# Tuning a nanobody against an archaeal methyltransferase domain

The target was a methyltransferase type 11 domain-containing protein from a Thermoproteota archaeon.

Target sequence: MLSIGYRLLYSYVDSFRLTKVAHYSRLLRVIRYLPPLRTVVDIGAGYGIISDLIHLAVGTLYLIEKNPVLLEKIRSKTHEFENVETILADALNLPFTDDFADLVYFHDSFDEISDKVLALQEAERIIKRGGYLAVLDWDRGRLTTRIKEILLRRMGFPVNCWNLKEITSVIKGTGLRIMVARSNIDGSMTILAKKEKS

Starting nanobody, numbered sequentially along the chain: QVKLQESGGGLVQPGESLTLSCAVSVRDFSSYFMGWYRQAPGKQREMVASISSRGRTSYLDSVKGRFTVSRDNTKNTVKLQMNSLKPEDTAIYYCNALRVDEDRPSNYWGQGTQVTVSS

This is the structural model for those sequences.
């Protein structure tokens, strides 16, 4: 029930293809300089706003979503893509073996996760040695993000945005090495981290 | 061939307990992520509880503290202890075995067992 405003917002965003390209370009700026990505995990895929574009850039894309209504909408968009798998699962207990993925990413999903530390620990567990973590979300260090957070909470979204320092501190605590950590002018942040080979 | 067989469902009164069991005939059972899912009439299937190959558990918020998932890797079984049952817990409960490795996911479902909590 708390997702009514969320459904309306994402239905509007999904209807505009230029918005999809903008969301995809945020992730593309992170991954285009990485080695080829065979196995990629999208945690909290939401309404799958970028899933129909990102799968073109990766070997196999796994879309993780705990909300069955959202997952069914993703599945209806992606069922024809041979390299996309949808999984109903909790970010806090991921159904992958250790050292599975070349890239695990959170794209506008991290702010809604209740136990961000545990989610990052799970992400680290499933990242291959030499693989990557990306977090692309809104930076609470920006005034525009704080205003957006207040408005979204009033609409019933269970958002709890963190600032760049908070997130990078937890990522370092998992043992991942920060490669990129920046607060962007548009109120977003971009984090790229690497899991050591040994 | 892989088989998942649920048992232990039934009709109970509010506040009572049930234990669901899932017998899993799969090679290398200990490597599988196991889950209990449920589907009430007119609703989407939802994850109720999961237990990883290492024994780590996760629960749907509405069942936390009432339900406990466990596995026995020597008997290839997964159990769901359901305490303090409520009418909203009425559903078909499914066992799921999932392993995602580099080739493709191995994803197996049981046929389900009905749990009915009288209102």

Nothing was measured in a lab: all structures and effects on binding are computed predictions.

## The CDR3 flank and a target strand

The first variant carried p.Pro105Arg, at a CDR3 proline that only grazed the target's Glu85. It scored above the starting design and became the reference, the best design so far and the base for subsequent swaps. The arginine formed a salt bridge with Glu85, hydrogen-bonded to the backbone of target Thr86 and lay against target Ile87. Its reach and charge probably suited this strand.

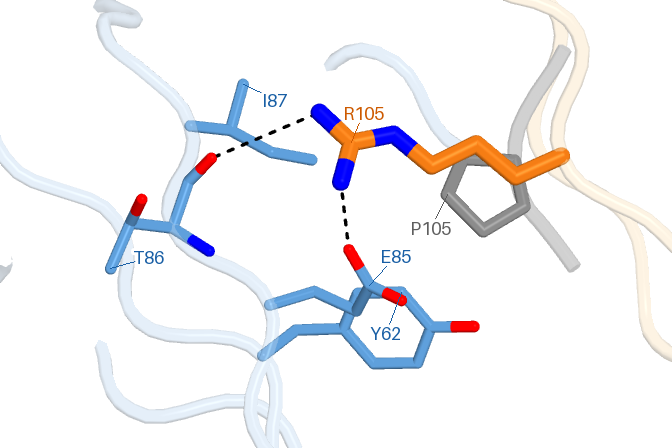
The p.Pro105Arg swap, with the old side chain in gray, the new one in orange, and target Tyr62, Glu85, Thr86 and Ile87 in blue. Each close-up shows one of several predicted models, with close polar atoms joined by dashes; only those that persist from model to model count as bonds in the text.

## Around the target's Asn93 loop

In CDR1, p.Phe33Trp enlarged a ring that rested on target Asn93, Leu94 and Pro95. Predicted binding was weaker, so Phe33 stayed. Tryptophan hydrogen-bonded to the Asn93 backbone, and binder Met47 gained contact with target Ala89, but the packing against Leu94 disappeared. The smaller ring may have fitted the loop better.

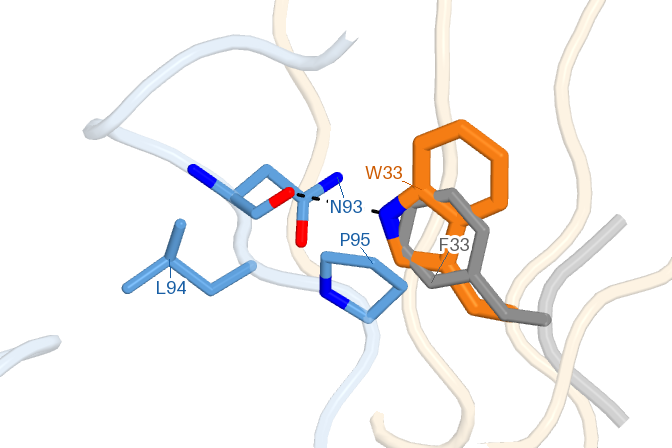
The p.Phe33Trp swap beside target Asn93, Leu94 and Pro95.

The CDR2 pair p.Ser52Gly and p.Arg54Phe replaced a serine that brushed target Asn93 and an arginine salt-bridged to target Asp98. This variant scored far below the reference. It could not be placed reliably on the target, leaving no contacts to interpret and no way to blame either swap alone.

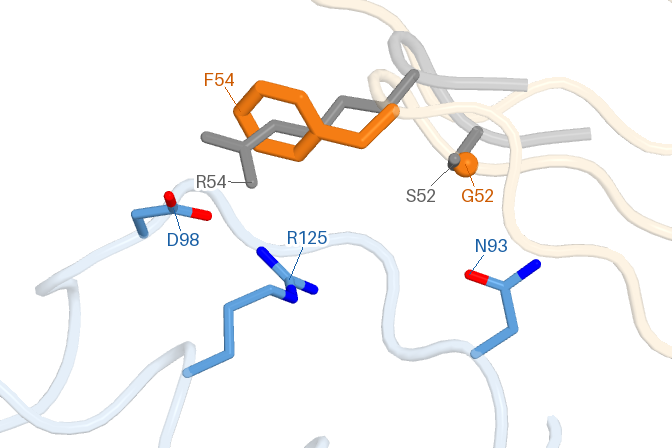
The p.Arg54Phe and p.Ser52Gly swaps with target Asn93, Asp98 and Arg125.

Next, p.Arg56Tyr came with p.Leu98Ile. Binder Arg56 had leaned on target Asn93 and hydrogen-bonded to it through its own backbone, while Leu98 in CDR3 sat against target Pro95. Predicted affinity decreased sharply. Isoleucine preserved the Pro95 contact, but tyrosine lost the hydrogen bond and only skimmed target Asn93 and Glu122. That loss may have mattered, though neither swap was tried alone.

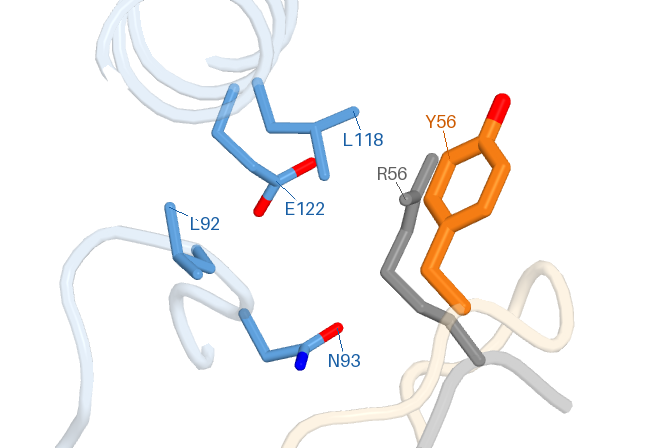
The p.Arg56Tyr swap among target Leu92, Asn93, Leu118 and Glu122.

Lysines entered through p.Ile51Lys and p.Asp101Lys, at binder positions in faint contact with the target: Ile51 with Asn93, and Asp101 with Thr97 and Phe100. The predicted effect was negative. Both lysines remained at the margins, so the contacts did not explain the decline.

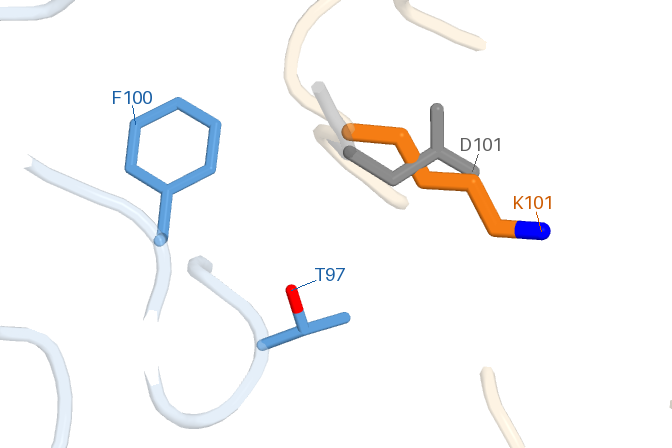
The p.Asp101Lys swap near target Thr97 and Phe100.

With p.Ser52His, a ring replaced the small serine that grazed target Asn93. The variant scored below the reference, even though histidine hydrogen-bonded to target Arg125 and pressed against it. Perhaps accommodating the ring cost more than those contacts returned.

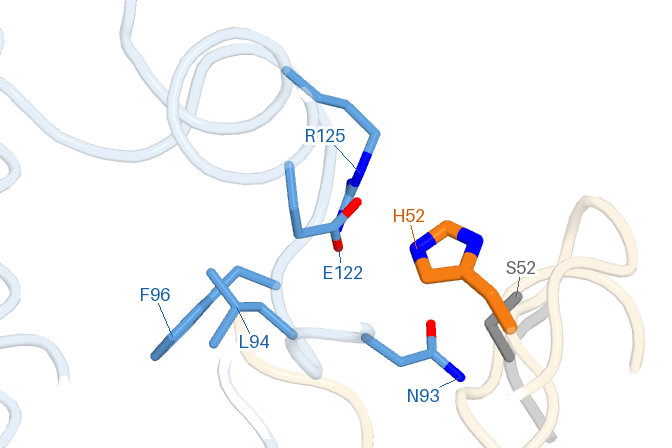
The p.Ser52His swap with target Asn93, Glu122 and Arg125.

## CDR3 and the aromatic patch

The swaps p.Val100Ile and p.Glu102Pro were made together. Valine had nestled against target Tyr62, Phe96 and Phe100, while glutamate formed salt bridges with target Arg38 and Lys128. Predicted affinity increased, and both swaps joined Arg105 in the reference.

Isoleucine kept the aromatic contacts, reached target Ile87 and made a backbone-to-backbone hydrogen bond with target Thr97. Proline gave up the salt bridges and settled against target Phe100. Fuller hydrophobic packing plausibly outweighed the lost charge pairs, although each swap's share was unknown.

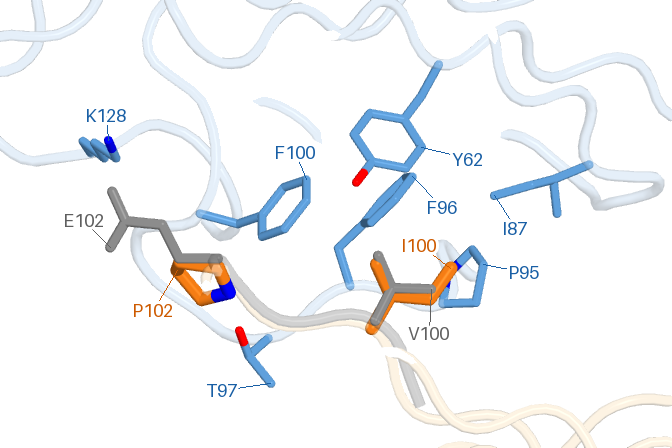
The p.Val100Ile and p.Glu102Pro swaps with target Tyr62, Ile87, Phe96, Thr97, Phe100 and Lys128.

## The arginines of CDR2 and CDR3

Combining p.Arg54Ser with p.Arg105Pro changed the binder's salt-bridge partner for target Asp98, along with an arginine that now only brushed target Glu85 and Ile87. The pair was predicted to diminish binding. Neither replacement held a lasting contact. Because proline at 105 had already scored below arginine, the reversion could account for the drop.

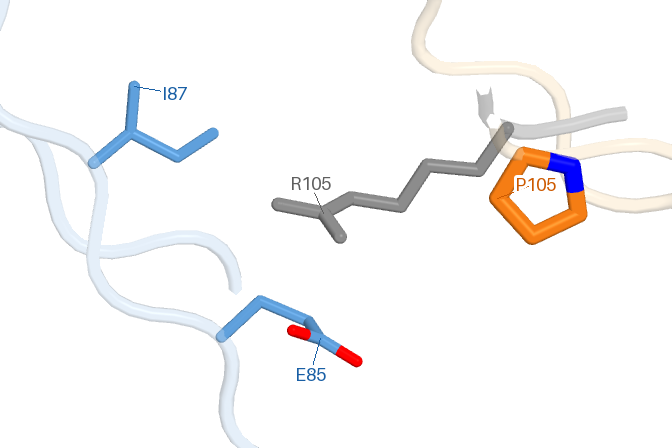
The p.Arg105Pro swap beside target Glu85 and Ile87.

The swap p.Arg56Val shortened a residue that, in this reference, had a salt bridge to target Glu122 as well as its backbone hydrogen bond to target Asn93. Predicted binding weakened. Valine kept the hydrogen bond but lost the bridge, and binder Arg54 ended up near the like-charged target Arg125. Less favorable electrostatics were a likely cause.

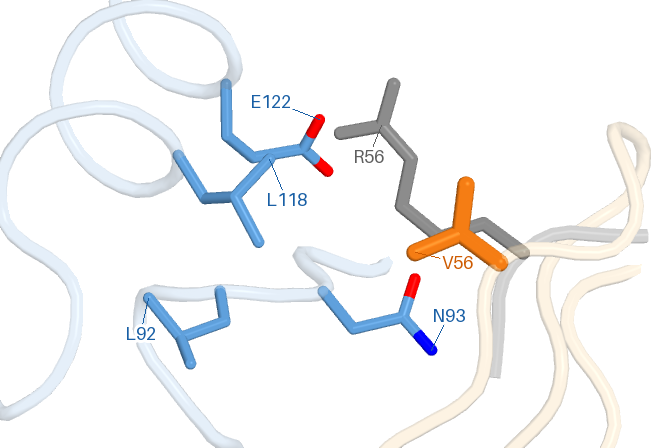
The p.Arg56Val swap among target Leu92, Asn93, Leu118 and Glu122.

In p.Arg54Lys, another positive residue replaced the arginine paired with target Asp98. Predicted affinity was essentially unchanged, and the reference kept arginine. Lysine made the same salt bridge, apparently serving as an equivalent.

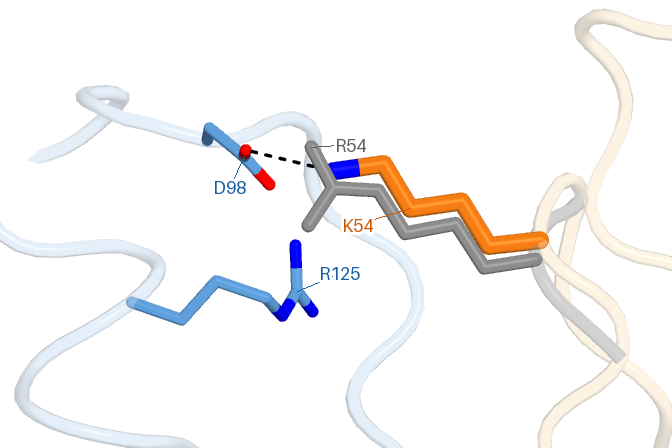
The p.Arg54Lys swap near target Asp98 and Arg125.

## CDR3 along target Thr97 and Phe100

The next variant, p.Arg99Tyr, altered a CDR3 residue with no consistent partner on the target. It was predicted to boost binding and became the reference. Tyrosine lay against target Thr97, suggesting that its broad ring offered a packing surface the flexible arginine had not.

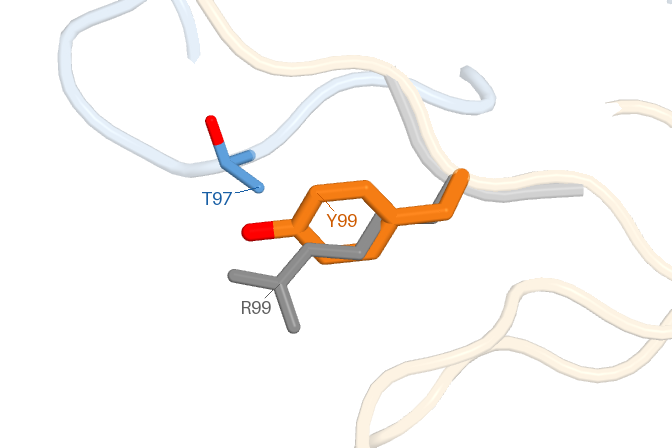
The p.Arg99Tyr swap beside target Thr97.

Further along the loop, p.Pro102Ser removed the proline resting on target Phe100. The variant scored about level with the reference and was not adopted. Serine made only glancing contact with Phe100, while binder Arg56 gained a hydrogen bond to the backbone of target Leu92. Either the proline's packing mattered little or the new bond compensated.

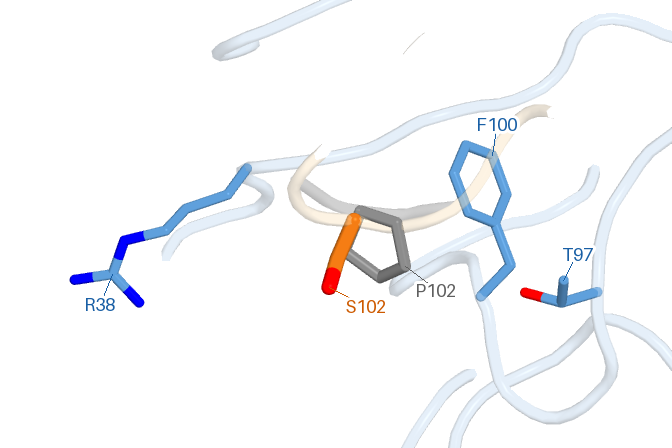
The p.Pro102Ser swap with target Arg38, Thr97 and Phe100.

## The target loop from Asp90 to Asp98

The swap p.Phe33Trp was tried on the updated reference, where phenylalanine still covered target Asn93, Leu94 and Pro95. The predicted effect was again negative. Tryptophan bonded to the Asn93 backbone but packed only against Pro95. Binder Met47 gained contacts with target Ala89 and Asp90, while binder Ser58 lost its packing against Asn93. The extra bulk seemed to disturb the loop's fit.

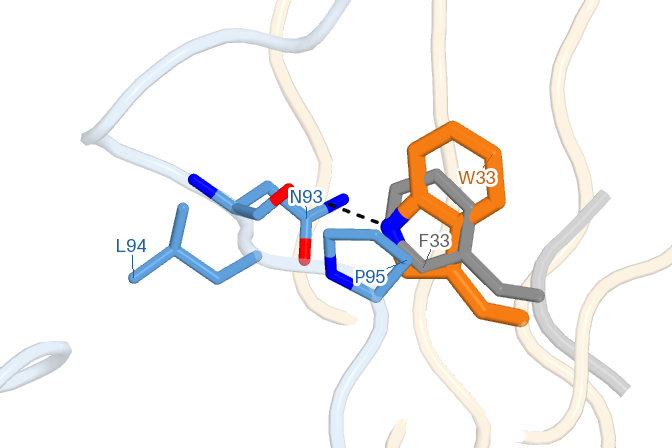
The p.Phe33Trp swap facing target Asn93, Leu94 and Pro95.

Another variant joined p.Ser58Asn with p.Tyr99Val. The serine had hydrogen-bonded to target Asp90 and touched target Asn93, and the tyrosine had rested on target Thr97. Predicted binding was much weaker, and no trustworthy bound arrangement emerged. Disrupting either site could have been responsible.

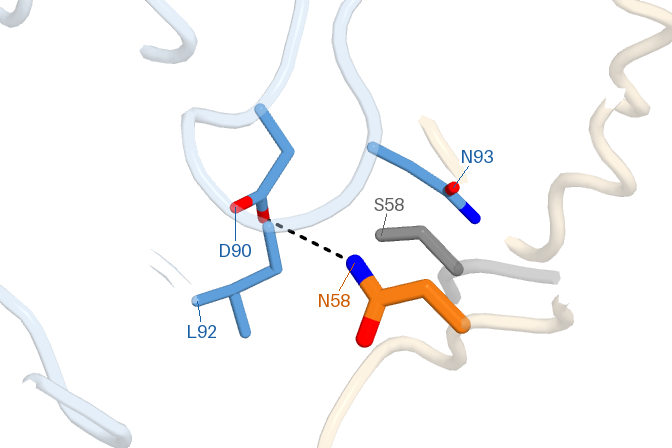
The p.Ser58Asn swap with target Asp90, Leu92 and Asn93.

With p.Arg54Asn, a neutral side chain replaced the arginine bridging to target Asp98. Predicted affinity hardly moved, and arginine stayed. Asparagine found no stable contact, and binder Arg56 came near the similarly charged target Arg125. The Asp98 bridge therefore looked dispensable, making its loss a poor explanation for the earlier paired swaps involving position 54.

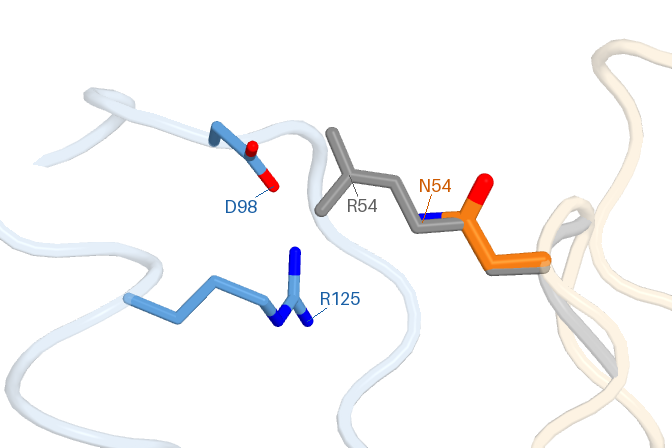
The p.Arg54Asn swap near target Asp98 and Arg125.

## CDR3 between target Glu85 and Thr97

One variant combined p.Asp101Ser, p.Arg105Phe and p.Ser106Leu. In the reference, Asp101 sat against target Thr97, Arg105 was salt-bridged to target Glu85, and Ser106 had no regular contact. Predicted binding was stronger, and all three swaps were carried forward.

Serine maintained the Thr97 contact, phenylalanine packed against Glu85, and leucine stayed unengaged. Removing a negative charge near the target's acidic loop may have helped, and ring packing may have substituted for the salt bridge, but no swap could be credited individually.

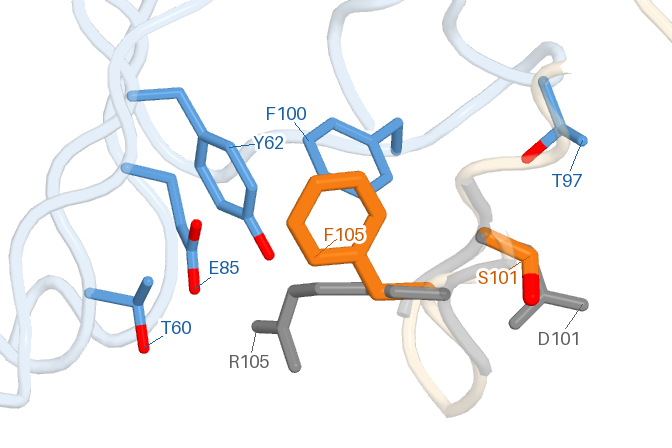
The p.Arg105Phe and p.Asp101Ser swaps with target Tyr62, Glu85, Thr97 and Phe100.

The swap p.Tyr99Thr put a short, branched side chain in place of the ring lying on target Thr97. This variant scored far below the reference. The new threonine made no sustained contact, supporting the idea that position 99 benefited from a large, flat side chain.

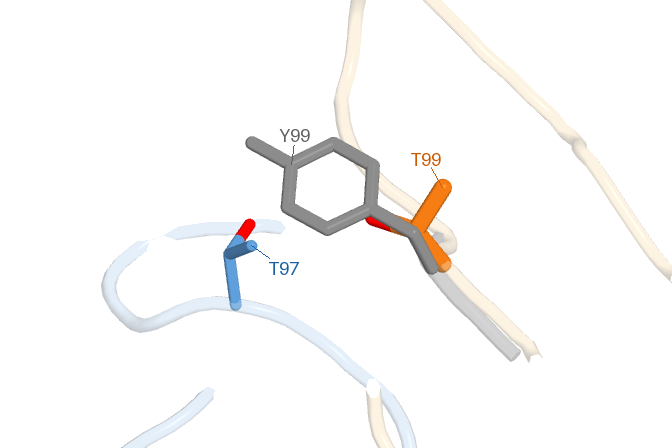
The p.Tyr99Thr swap beside target Thr97.

## The whole interface

The best design carried p.Arg99Tyr, p.Val100Ile, p.Asp101Ser, p.Glu102Pro, p.Pro105Phe and p.Ser106Leu, all in CDR3. It scored far above the starting nanobody, and its interface was modelled with confidence.

Final sequence: QVKLQESGGGLVQPGESLTLSCAVSVRDFSSYFMGWYRQAPGKQREMVASISSRGRTSYLDSVKGRFTVSRDNTKNTVKLQMNSLKPEDTAIYYCNALYISPDRFLNYWGQGTQVTVSS

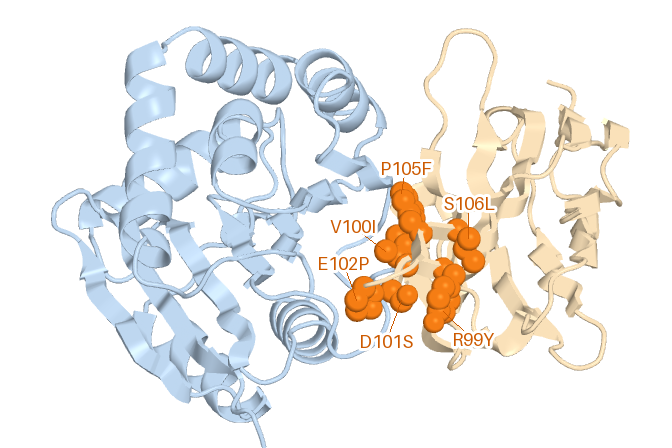
The final complex, with the target in pale blue, the binder in pale orange and side chains that differ from the start as orange spheres.

Around the target's Asn93 loop, the predictions favored keeping the original binder residues: Phe33 spanning target Asn93 to Pro95, Leu98 against Pro95, and Arg56 beside Asn93. Small hydroxyl side chains at binder positions 50 and 58 supplied hydrogen bonds to target Asn93 and Asp90, and framework Tyr37 held target Leu88, though none of these was varied alone. Binder position 54 tolerated lysine or asparagine.

In CDR3, the predictions favored packing. The clearest case was an aromatic ring at 99 against target Thr97. Combined swaps also supported isoleucine at 100 on the target's aromatic patch and serine at 101. Position 102 accepted proline or serine, while 105 suited a side chain large enough to reach target Glu85.

The predictions argued against tryptophan at binder position 33, histidine at 52, valine at 56, short branched residues at 99, and the lysine pair at 51 and 101. An added hydrogen bond did not reliably improve predicted binding, especially when it came at the expense of existing packing.